The target is a heavy-metal-associated domain-containing protein from an Ignavibacteria bacterium. Its site is a mostly helical face with an adjoining loop, and the binder is an antibody Fv. All structures and binding outcomes below come from computation, and none has been measured.

Target sequence: MTNKYKVTGMTCSHCVAMVQKTLSGIEGLESVIVTLDPPEAEIKMNHHIEISILNSILEKAGNYKLEESENSNSKECAD

Starting Fv: VH: QVQLQESGPGLVEPSGTLSLTCAVSGGSIGKWNLWTWVRQTPGTGLEWIGEIASGGLTNYNPSLKSRVTISVDKSKNQFSLKLSSVIAADTAAYYCARSEVPFFYFDYWGQGTLVTVSS VL: DIQMTQSPSSLSASVGDRVSITCRASQNINRKLNWYQQKPGKAPKLLINAASNLESGVPSRVSGSGSGTDFTLTISSLQSEDFATYYCQQSWSDLLTFGQGTKVEIK

Predicted starting complex, target first:
């Protein structure tokens, strides 16, 4: 399953790299794409992992936080 | 308990490609970690080369990025280093290591392997 | 790049001595500093993470302190197994860097 999150606390390309490497090292995350503009993370998971768990790990890496995004509603609108 | 073991040729010709493999035992490459290469040259100390996550995401030292490829083979529980266009300054002891996420310290290291660049 | 500068480059000491090694970062790295011990012919061994957290199995005579840019590794009473080279390493940046090392030799 793929979820998209807003990311707060990223101010430069090094911050993006830190968020990306931190999330990419979490077991169960298959793919992680982090961007600065827009400040978002797109995460493909083997199984659902609660945003609170992801945030508990990110806060240890730096001052970063994921937030739910309206555009990434998990209820898919397939064609 | 995790163990890491480097393998590969100890001698590489100038302008050739250095190629090493790290075999991981006592743990899985798919765990909460980054898999890392570090080298130690006589007189320069320790230098971080780069890292790979189990999903294939890499991050490389900018000074080496144009010549470095790190790969992972989850079916063999191994990861590898290729360094192209080698020069004498690439002569070093090469270590593989596990980087703990999210604190990024190196808690397990291989024993290291010396690679010499010489004709 | 974050430069890590250790002092001294080497020191000579006797068993029972108290020694301190400093590590200075070129910018604020908070507490994201790790210490390693390396003996000849061996890989580095992690001693301390996050400036002051002792790894399991590391004797209590080893301690770390500091935050920001200045960090210290202290061995309160040297033992024969403590003669080695010590390295600091920052993990604040995605580009990880090490100090140049401090060799602790028998006097």
């Amino acid at each position: 399953m793929t979820n998209k999150y807003k990311v707060t606390g990223m101010t430069c390309s090094h911050c993006v790299a830190m968020v990306q490497k931190t999330l990419s090292g979490i077991e169960g995350l298959e793919s992680v794409i982090v961007t600065l503009d827009p400040p978002e993370a797109e995460i493909k998971m083997n199984h659902h992992i609660e945003i609170s768990i992801l945030n508990s790990i990110l806060e240890k890496a730096g001052n970063y936080k994921l937030e739910e995004s309206e555009n990434s509603n998990s209820k898919e609108c397939a064609d | 308990q995790v163990q890491l073991q480097e393998s590969g040729p100890g001698l590489v010709e100038p302008s050739g490609t250095l190629s090493l493999t790290c075999a991981v035992s006592g743990g899985s490459i798919g765990k909460w970690n980054l898999w890392t290469w570090v080298r130690q040259t006589p007189g320069t100390g320790l230098e971080w080369i780069g890292e790979i996550a189990s999903g294939g995401l890499t991050n490389y030292n900018p000074s080496l990025k144009s010549r470095v490829t790190i790969s992972v083979d989850k079916s063999k529980n191994q990861f590898s280093l290729k360094l192209s266009s080698v020069i004498a300054a690439d002569t070093a002891a090469y270590y593989c290591a596990r980087s703990e996420v999210p604190f990024f310290y190196f808690d397990y290291w291989g024993q290291g392997t010396l690679v010499t660049v010489s004709s | 790049d974050i430069q890590m500068t250790q002092s001294p480059s080497s020191l000579s000491a006797s068993v029972g001595d108290r020694v301190s090694i400093t590590c200075r970062a070129s910018q604020n790295i908070n507490r994201k500093l790790n210490w390693y011990q390396q003996k000849p012919g061996k890989a580095p061994k992690l001693l301390i993470n996050a400036a002051s957290n002792l790894e399991s199995g590391v004797p209590s005579r080893v301690s770390g302190s500091g935050s920001g840019t200045d960090f210290t590794l202290t061995i309160s009473s040297l033992q024969s197994e403590d003669f080695a080279t010590y390295y600091c390493q920052q993990s604040w940046s995605d580009l990880l860097t090490f100090g140049q090392g401090t060799k602790v030799e028998i006097k």

Numbering is sequential along each chain. H: marks the heavy chain and L: the light chain, and unprefixed residues belong to the target.

The site runs from His14 to Gly25 along one helix, continues through the loop residues Ile26 and Glu27, and takes in helical Ile57, Lys60 and Ala61. In the starting model, the heavy-chain CDRs cover most of it, with H:Glu51 forming a salt bridge to Lys21. The light chain reaches His14, Ala17, Met18 and the backbone of Lys60 and Ala61.

The first variant changes H:tryptophan 32 to asparagine, H:asparagine 33 to leucine and H:proline 102 to glutamine. In CDR-H1, H:Trp32 lies against Ile26 and Ile57, and H:Asn33 makes a backbone-to-backbone hydrogen bond with Gly25. In CDR-H3, H:Pro102 rests on Ile57, Lys60 and Ala61. Predicted affinity is far lower, and no reliable pose emerges. Putting polar side chains against the isoleucines is a plausible cause, though the edits cannot be separated.

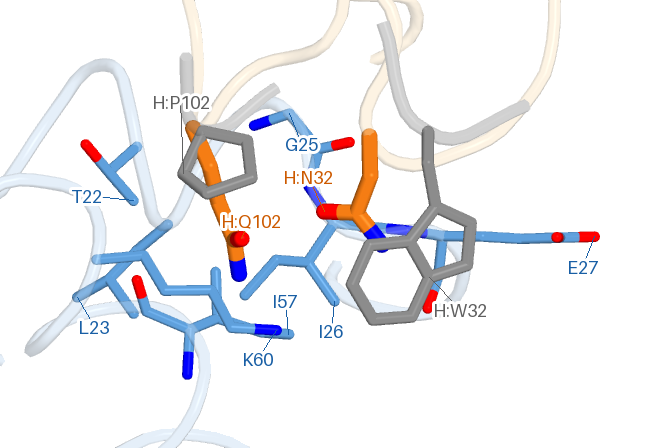
H:Trp32 to asparagine and H:Pro102 to glutamine near Ile26, Ile57 and Lys60, with the variant overlaid on the earlier pose, old side chains gray, new ones orange and target residues blue. Each close-up shows one of several predicted models, with close polar atoms joined by dashes; only those that persist from model to model count as bonds in the text.

Again from the start, H:proline 102 goes to glutamate and H:phenylalanine 103, which leans on Lys60, to tyrosine. Here too predicted affinity is much lower, with no dependable placement. Glutamate might seem a natural partner for Lys60, but it probably gives up proline's rigidity and nonpolar contact.

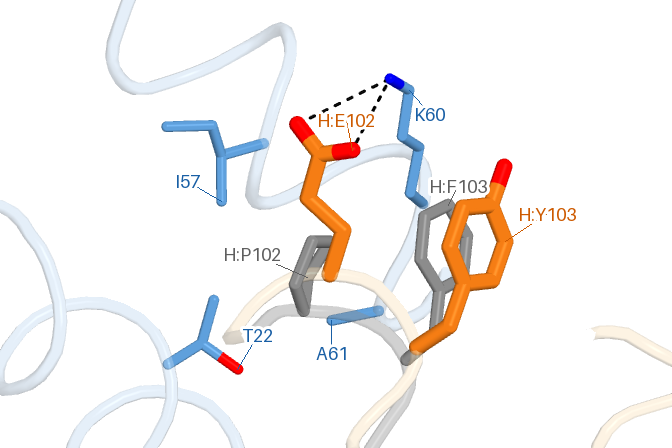
H:Pro102 to glutamate and H:Phe103 to tyrosine beside Ile57, Lys60 and Ala61.

The next variant combines H:glutamate 51 to glutamine, H:proline 102 to methionine and L:serine 93 to tyrosine. These positions hold the Lys21 salt bridge, the contact around Ile57 and a glancing touch on Met18, respectively. The result is far lower predicted affinity and an uncertain pose. Glutamine cannot offset the lysine's charge and methionine is flexible, so either could contribute.

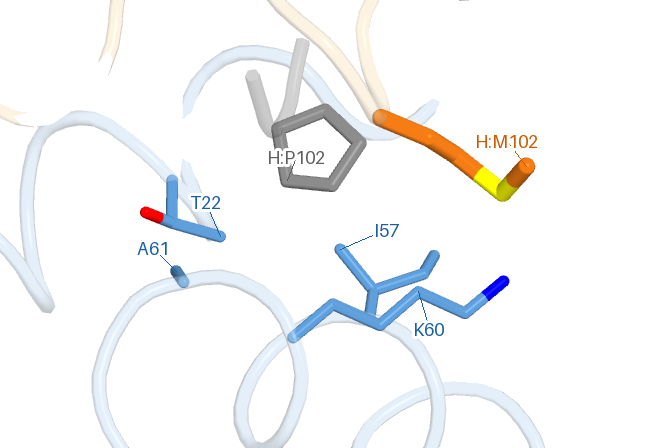
H:Pro102 to methionine among Thr22, Ile57, Lys60 and Ala61.

Another takes H:lysine 31 to threonine, H:asparagine 33 to proline and H:proline 102 to alanine. H:Lys31 only grazes Gly25 and Glu27, while the others touch Gly25 and the Ile57 patch as before. Predicted affinity ends up much lower, and the complex is not reliably modelled. Moving prolines into and out of loops may reshape both CDRs.

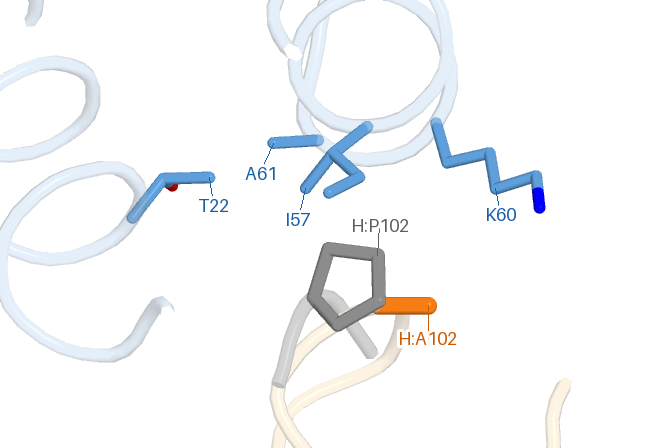
H:Pro102 to alanine near Ile57, Lys60 and Ala61, with the variant superposed on the earlier pose.

A single edit, H:asparagine 33 to aspartate, alters the residue whose backbone bonds to Gly25. Predicted affinity is lower, with no trustworthy pose. A backbone contact does not explain this side-chain preference, but asparagine may help set the shape of CDR-H1.

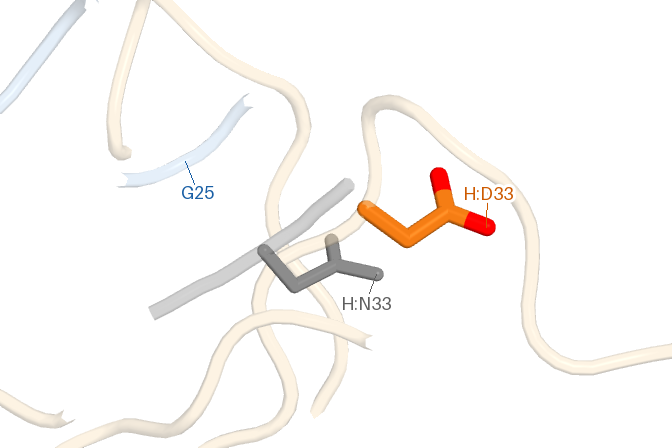
H:Asn33 to aspartate next to Gly25.

Next come H:asparagine 33 to serine, H:phenylalanine 104 to leucine and L:leucine 96 to arginine. Besides the Gly25 partner, these replace a ring spanning Met18, Lys21 and Thr22 and a leucine that brushes Lys21. This combination has far lower predicted affinity and no settled pose. The smaller leucine may cover less of the helix, and arginine may repel Lys21.

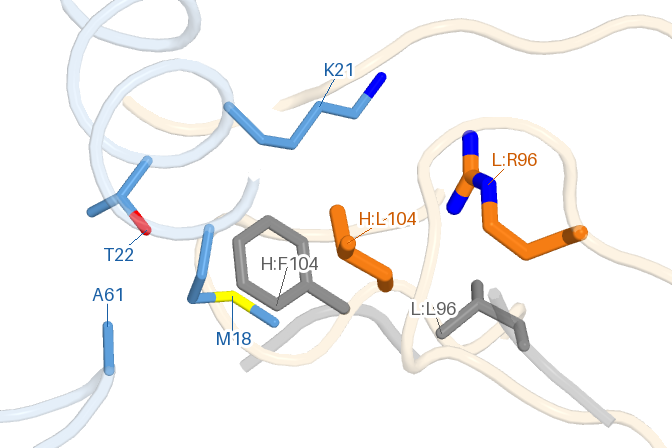
H:Phe104 to leucine and L:Leu96 to arginine around Met18, Lys21 and Thr22.

In CDR-H2, H:leucine 57 to phenylalanine changes a residue that sits on Gln20 and Ser24. Predicted affinity is higher, making this the best design so far. The ring keeps those contacts and also reaches Lys21. Lysine has a long hydrocarbon stem beneath its charge, which likely suits a broad nonpolar partner.

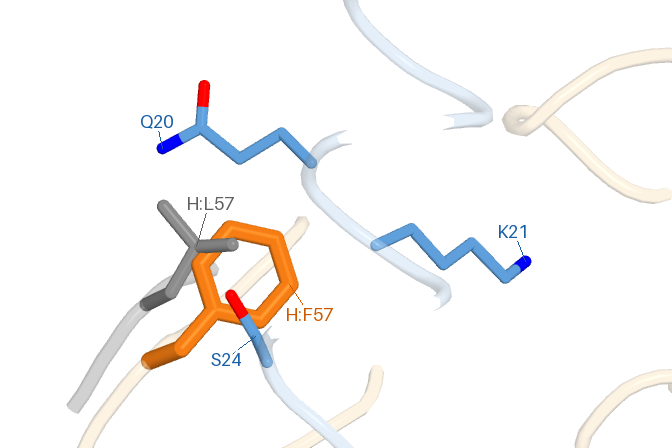
H:Leu57 to phenylalanine against Gln20, Lys21 and Ser24.

On that background, H:phenylalanine 103 goes to leucine and L:aspartate 94 to glutamate. The former touches Lys60, and the latter, in CDR-L3, touches just Ala17 in this model. With the pair, predicted affinity is higher again, and both edits carry forward. H:Leu103 stays on Lys60, while L:Glu94 keeps Ala17, hydrogen-bonds to His14 and makes a backbone hydrogen bond to Lys21. The H:Asn33 bond to Gly25, missing from the preceding model, returns, and H:Val101 now meets Gly25. Glutamate's extra reach may help, but neither edit is tested alone.

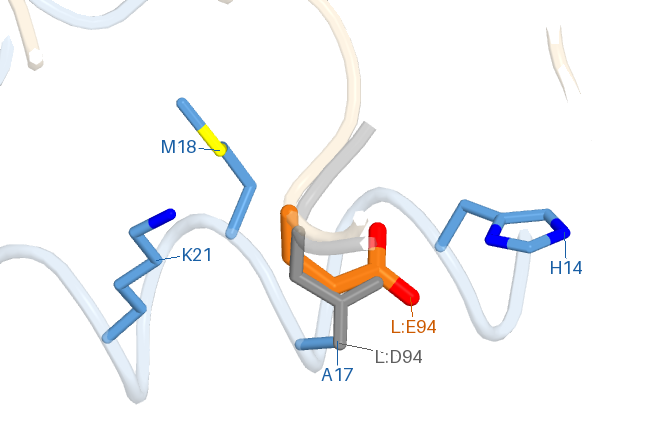
L:Asp94 to glutamate near His14, Ala17 and Lys21.

The following variant changes H:glycine 30, at the fringe of Glu27, to serine, and H:phenylalanine 104, on Met18, Lys21 and Thr22, to serine. Predicted affinity is far lower and the pose is unresolved. Losing the ring probably leaves that stretch of helix uncovered, although the glycine edit could also matter.

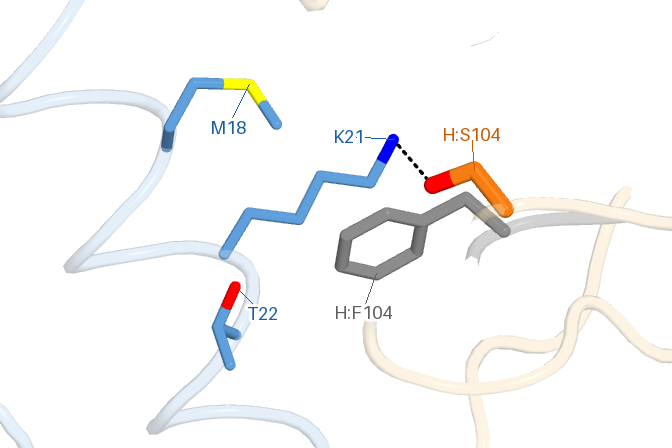
H:Phe104 to serine facing Met18, Lys21 and Thr22.

Then come H:lysine 31 to serine, H:asparagine 59 to isoleucine and L:tryptophan 92 to tyrosine. H:Lys31 by now forms a salt bridge with Glu27, whereas H:Asn59 skims Lys21 and L:Trp92 skims Met18. Predicted affinity is higher, and this becomes the best design so far. H:Ser31 gives up the salt bridge and L:Tyr92 remains peripheral. H:Ile59 settles against Lys21 as H:Glu51 loses its packing there but keeps its salt bridge, and L:Glu94 sits closer against His14. Nonpolar cover for Lys21 may be the benefit, and the Glu27 salt bridge appears dispensable.

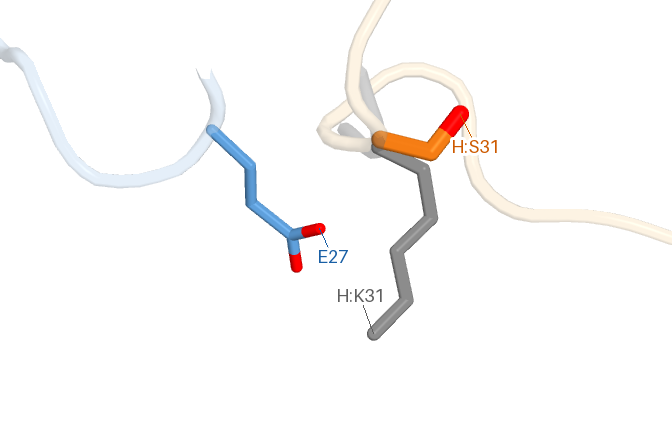
H:Lys31 to serine beside Glu27.

The edit H:phenylalanine 57 to leucine replaces the ring lying across Gln20, Lys21 and Ser24. It gives lower predicted affinity. Leucine no longer reaches Lys21, and H:Trp32 loses contact with Glu27. This reversal supports the ring's value in a second background.

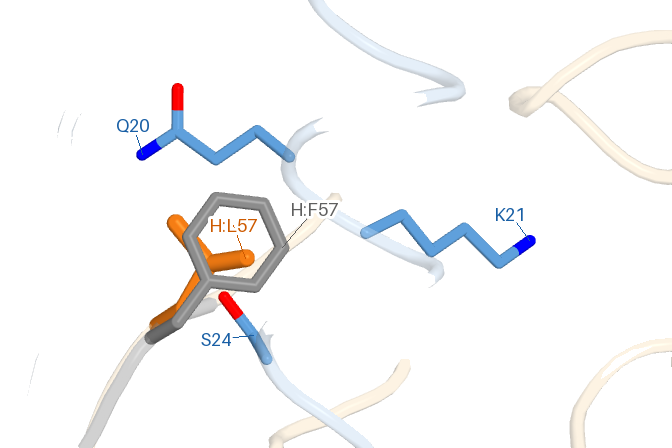
H:Phe57 to leucine near Gln20, Lys21 and Ser24.

A further variant makes H:serine 31 to glycine, H:leucine 34 to tryptophan and H:phenylalanine 57 to threonine. The serine lightly touches Gly25 and Glu27, the leucine rests on Lys21, and the ring spans Gln20, Lys21 and Ser24. Predicted affinity is much lower. The pose shifts: H:Gly31 hydrogen-bonds to Glu27, H:Trp34 moves onto Gly25, and H:Thr57 bonds to the Ser24 backbone. The H:Glu51 salt bridge and H:Asn33 backbone bond disappear. New contacts around the target's loop apparently cannot make up for the loosened grip on Lys21.

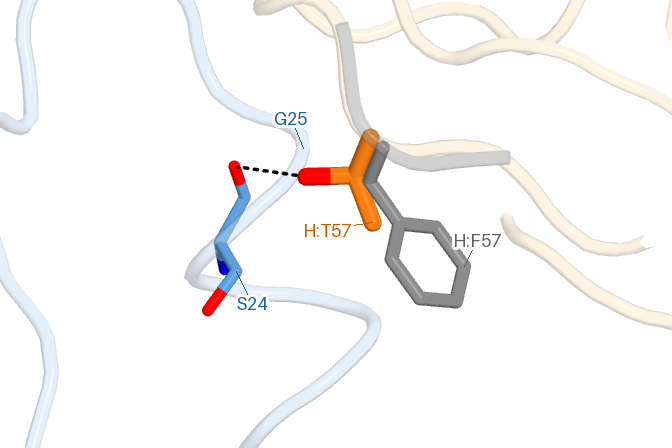
H:Phe57 to threonine near Ser24 and Gly25, with the old binder overlaid on the new pose.

Taken alone, H:serine 31 to threonine alters that faint contact with Gly25 and Glu27. Predicted affinity is essentially unchanged, and serine stays. Threonine is just as peripheral, so its methyl group probably adds little.

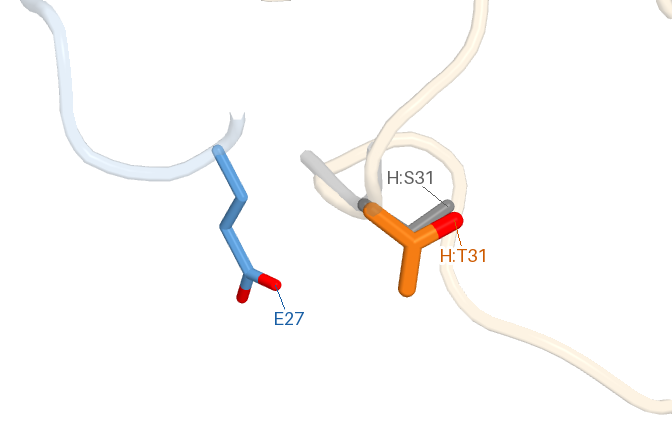
H:Ser31 to threonine next to Glu27.

Next, H:serine 31 to histidine, at the same edge, accompanies H:proline 102 to glutamate, on Ile57, Lys60 and Ala61. Together they give far lower predicted affinity. H:His31 and H:Trp32 both hydrogen-bond to Glu27, and H:Glu102 forms a salt bridge with Lys60 while still touching Ile57. However, it loses Ala61, and H:Val101 leaves Thr22. Exposed polar pairs must compete with water and may not repay the lost fit of CDR-H3.

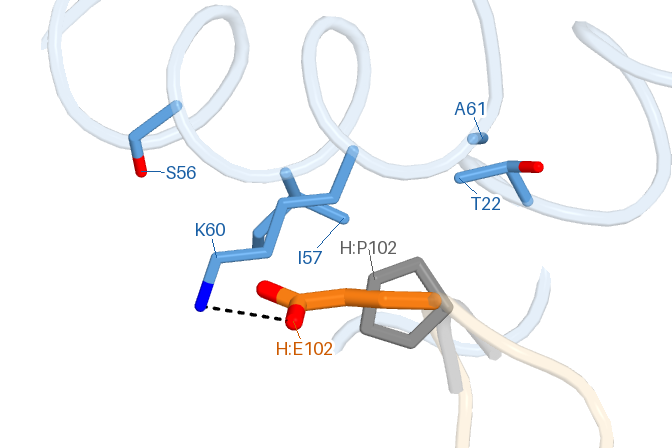
H:Pro102 to glutamate among Thr22, Ile57, Lys60 and Ala61.

Another variant joins H:phenylalanine 57 to leucine with L:serine 91 to methionine and L:tyrosine 92 to isoleucine. The phenylalanine covers Gln20, Lys21 and Ser24, and both light-chain residues just graze Met18. Predicted affinity is far lower. H:Leu57 again misses Lys21, and the new light-chain side chains get no firmer hold on Met18. The drop exceeds that of the leucine edit alone, suggesting a CDR-L3 cost that the contacts do not explain.

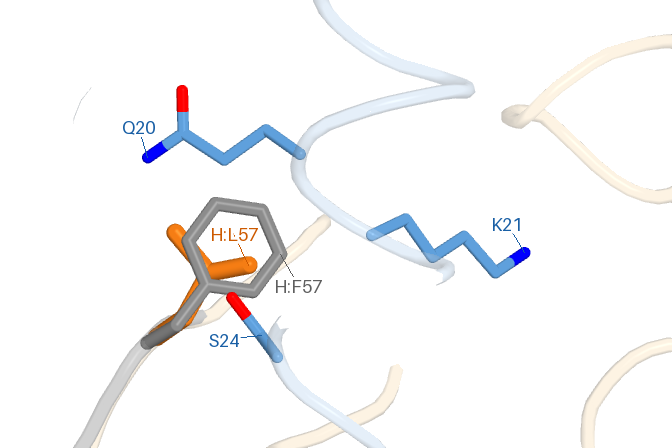
H:Phe57 to leucine alongside Gln20, Lys21 and Ser24.

The best design overall carries H:Ser31, H:Phe57, H:Ile59, H:Leu103, L:Tyr92 and L:Glu94. Its interface is modelled with confidence, and its predicted affinity is far higher than the start's.

Final Fv: VH: QVQLQESGPGLVEPSGTLSLTCAVSGGSIGSWNLWTWVRQTPGTGLEWIGEIASGGFTIYNPSLKSRVTISVDKSKNQFSLKLSSVIAADTAAYYCARSEVPLFYFDYWGQGTLVTVSS VL: DIQMTQSPSSLSASVGDRVSITCRASQNINRKLNWYQQKPGKAPKLLINAASNLESGVPSRVSGSGSGTDFTLTISSLQSEDFATYYCQQSYSELLTFGQGTKVEIK

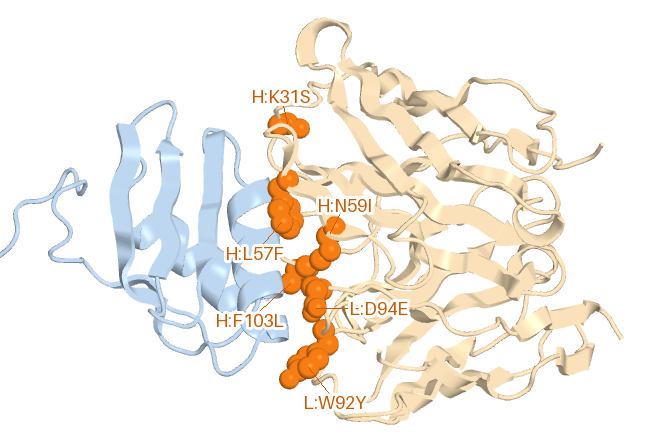
The whole final complex, with the target pale blue, the binder pale orange and the side chains that differ from the start as orange spheres.

For this target, the predictions favor surrounding Lys21, with H:Glu51 at its charge and nonpolar H:Leu34, H:Phe57, H:Ile59 and H:Phe104 around it. The best-isolated preferences are phenylalanine over leucine at H:57 and asparagine over aspartate at H:33. They also favor keeping the large ring of H:Trp32 on Ile26 and Ile57, compact H:Pro102 on Ile57, Lys60 and Ala61, and H:Phe104 across Met18 and Thr22, though these were only replaced alongside other edits. Glutamate at L:94 suits His14, leucine at H:103 suffices against Lys60, and serine or threonine serves at H:31. Avoid shrinking the aromatic contacts, disturbing H:Asn33 or H:Pro102, or trading nonpolar fit for extra polar bonds to Glu27 and Lys60.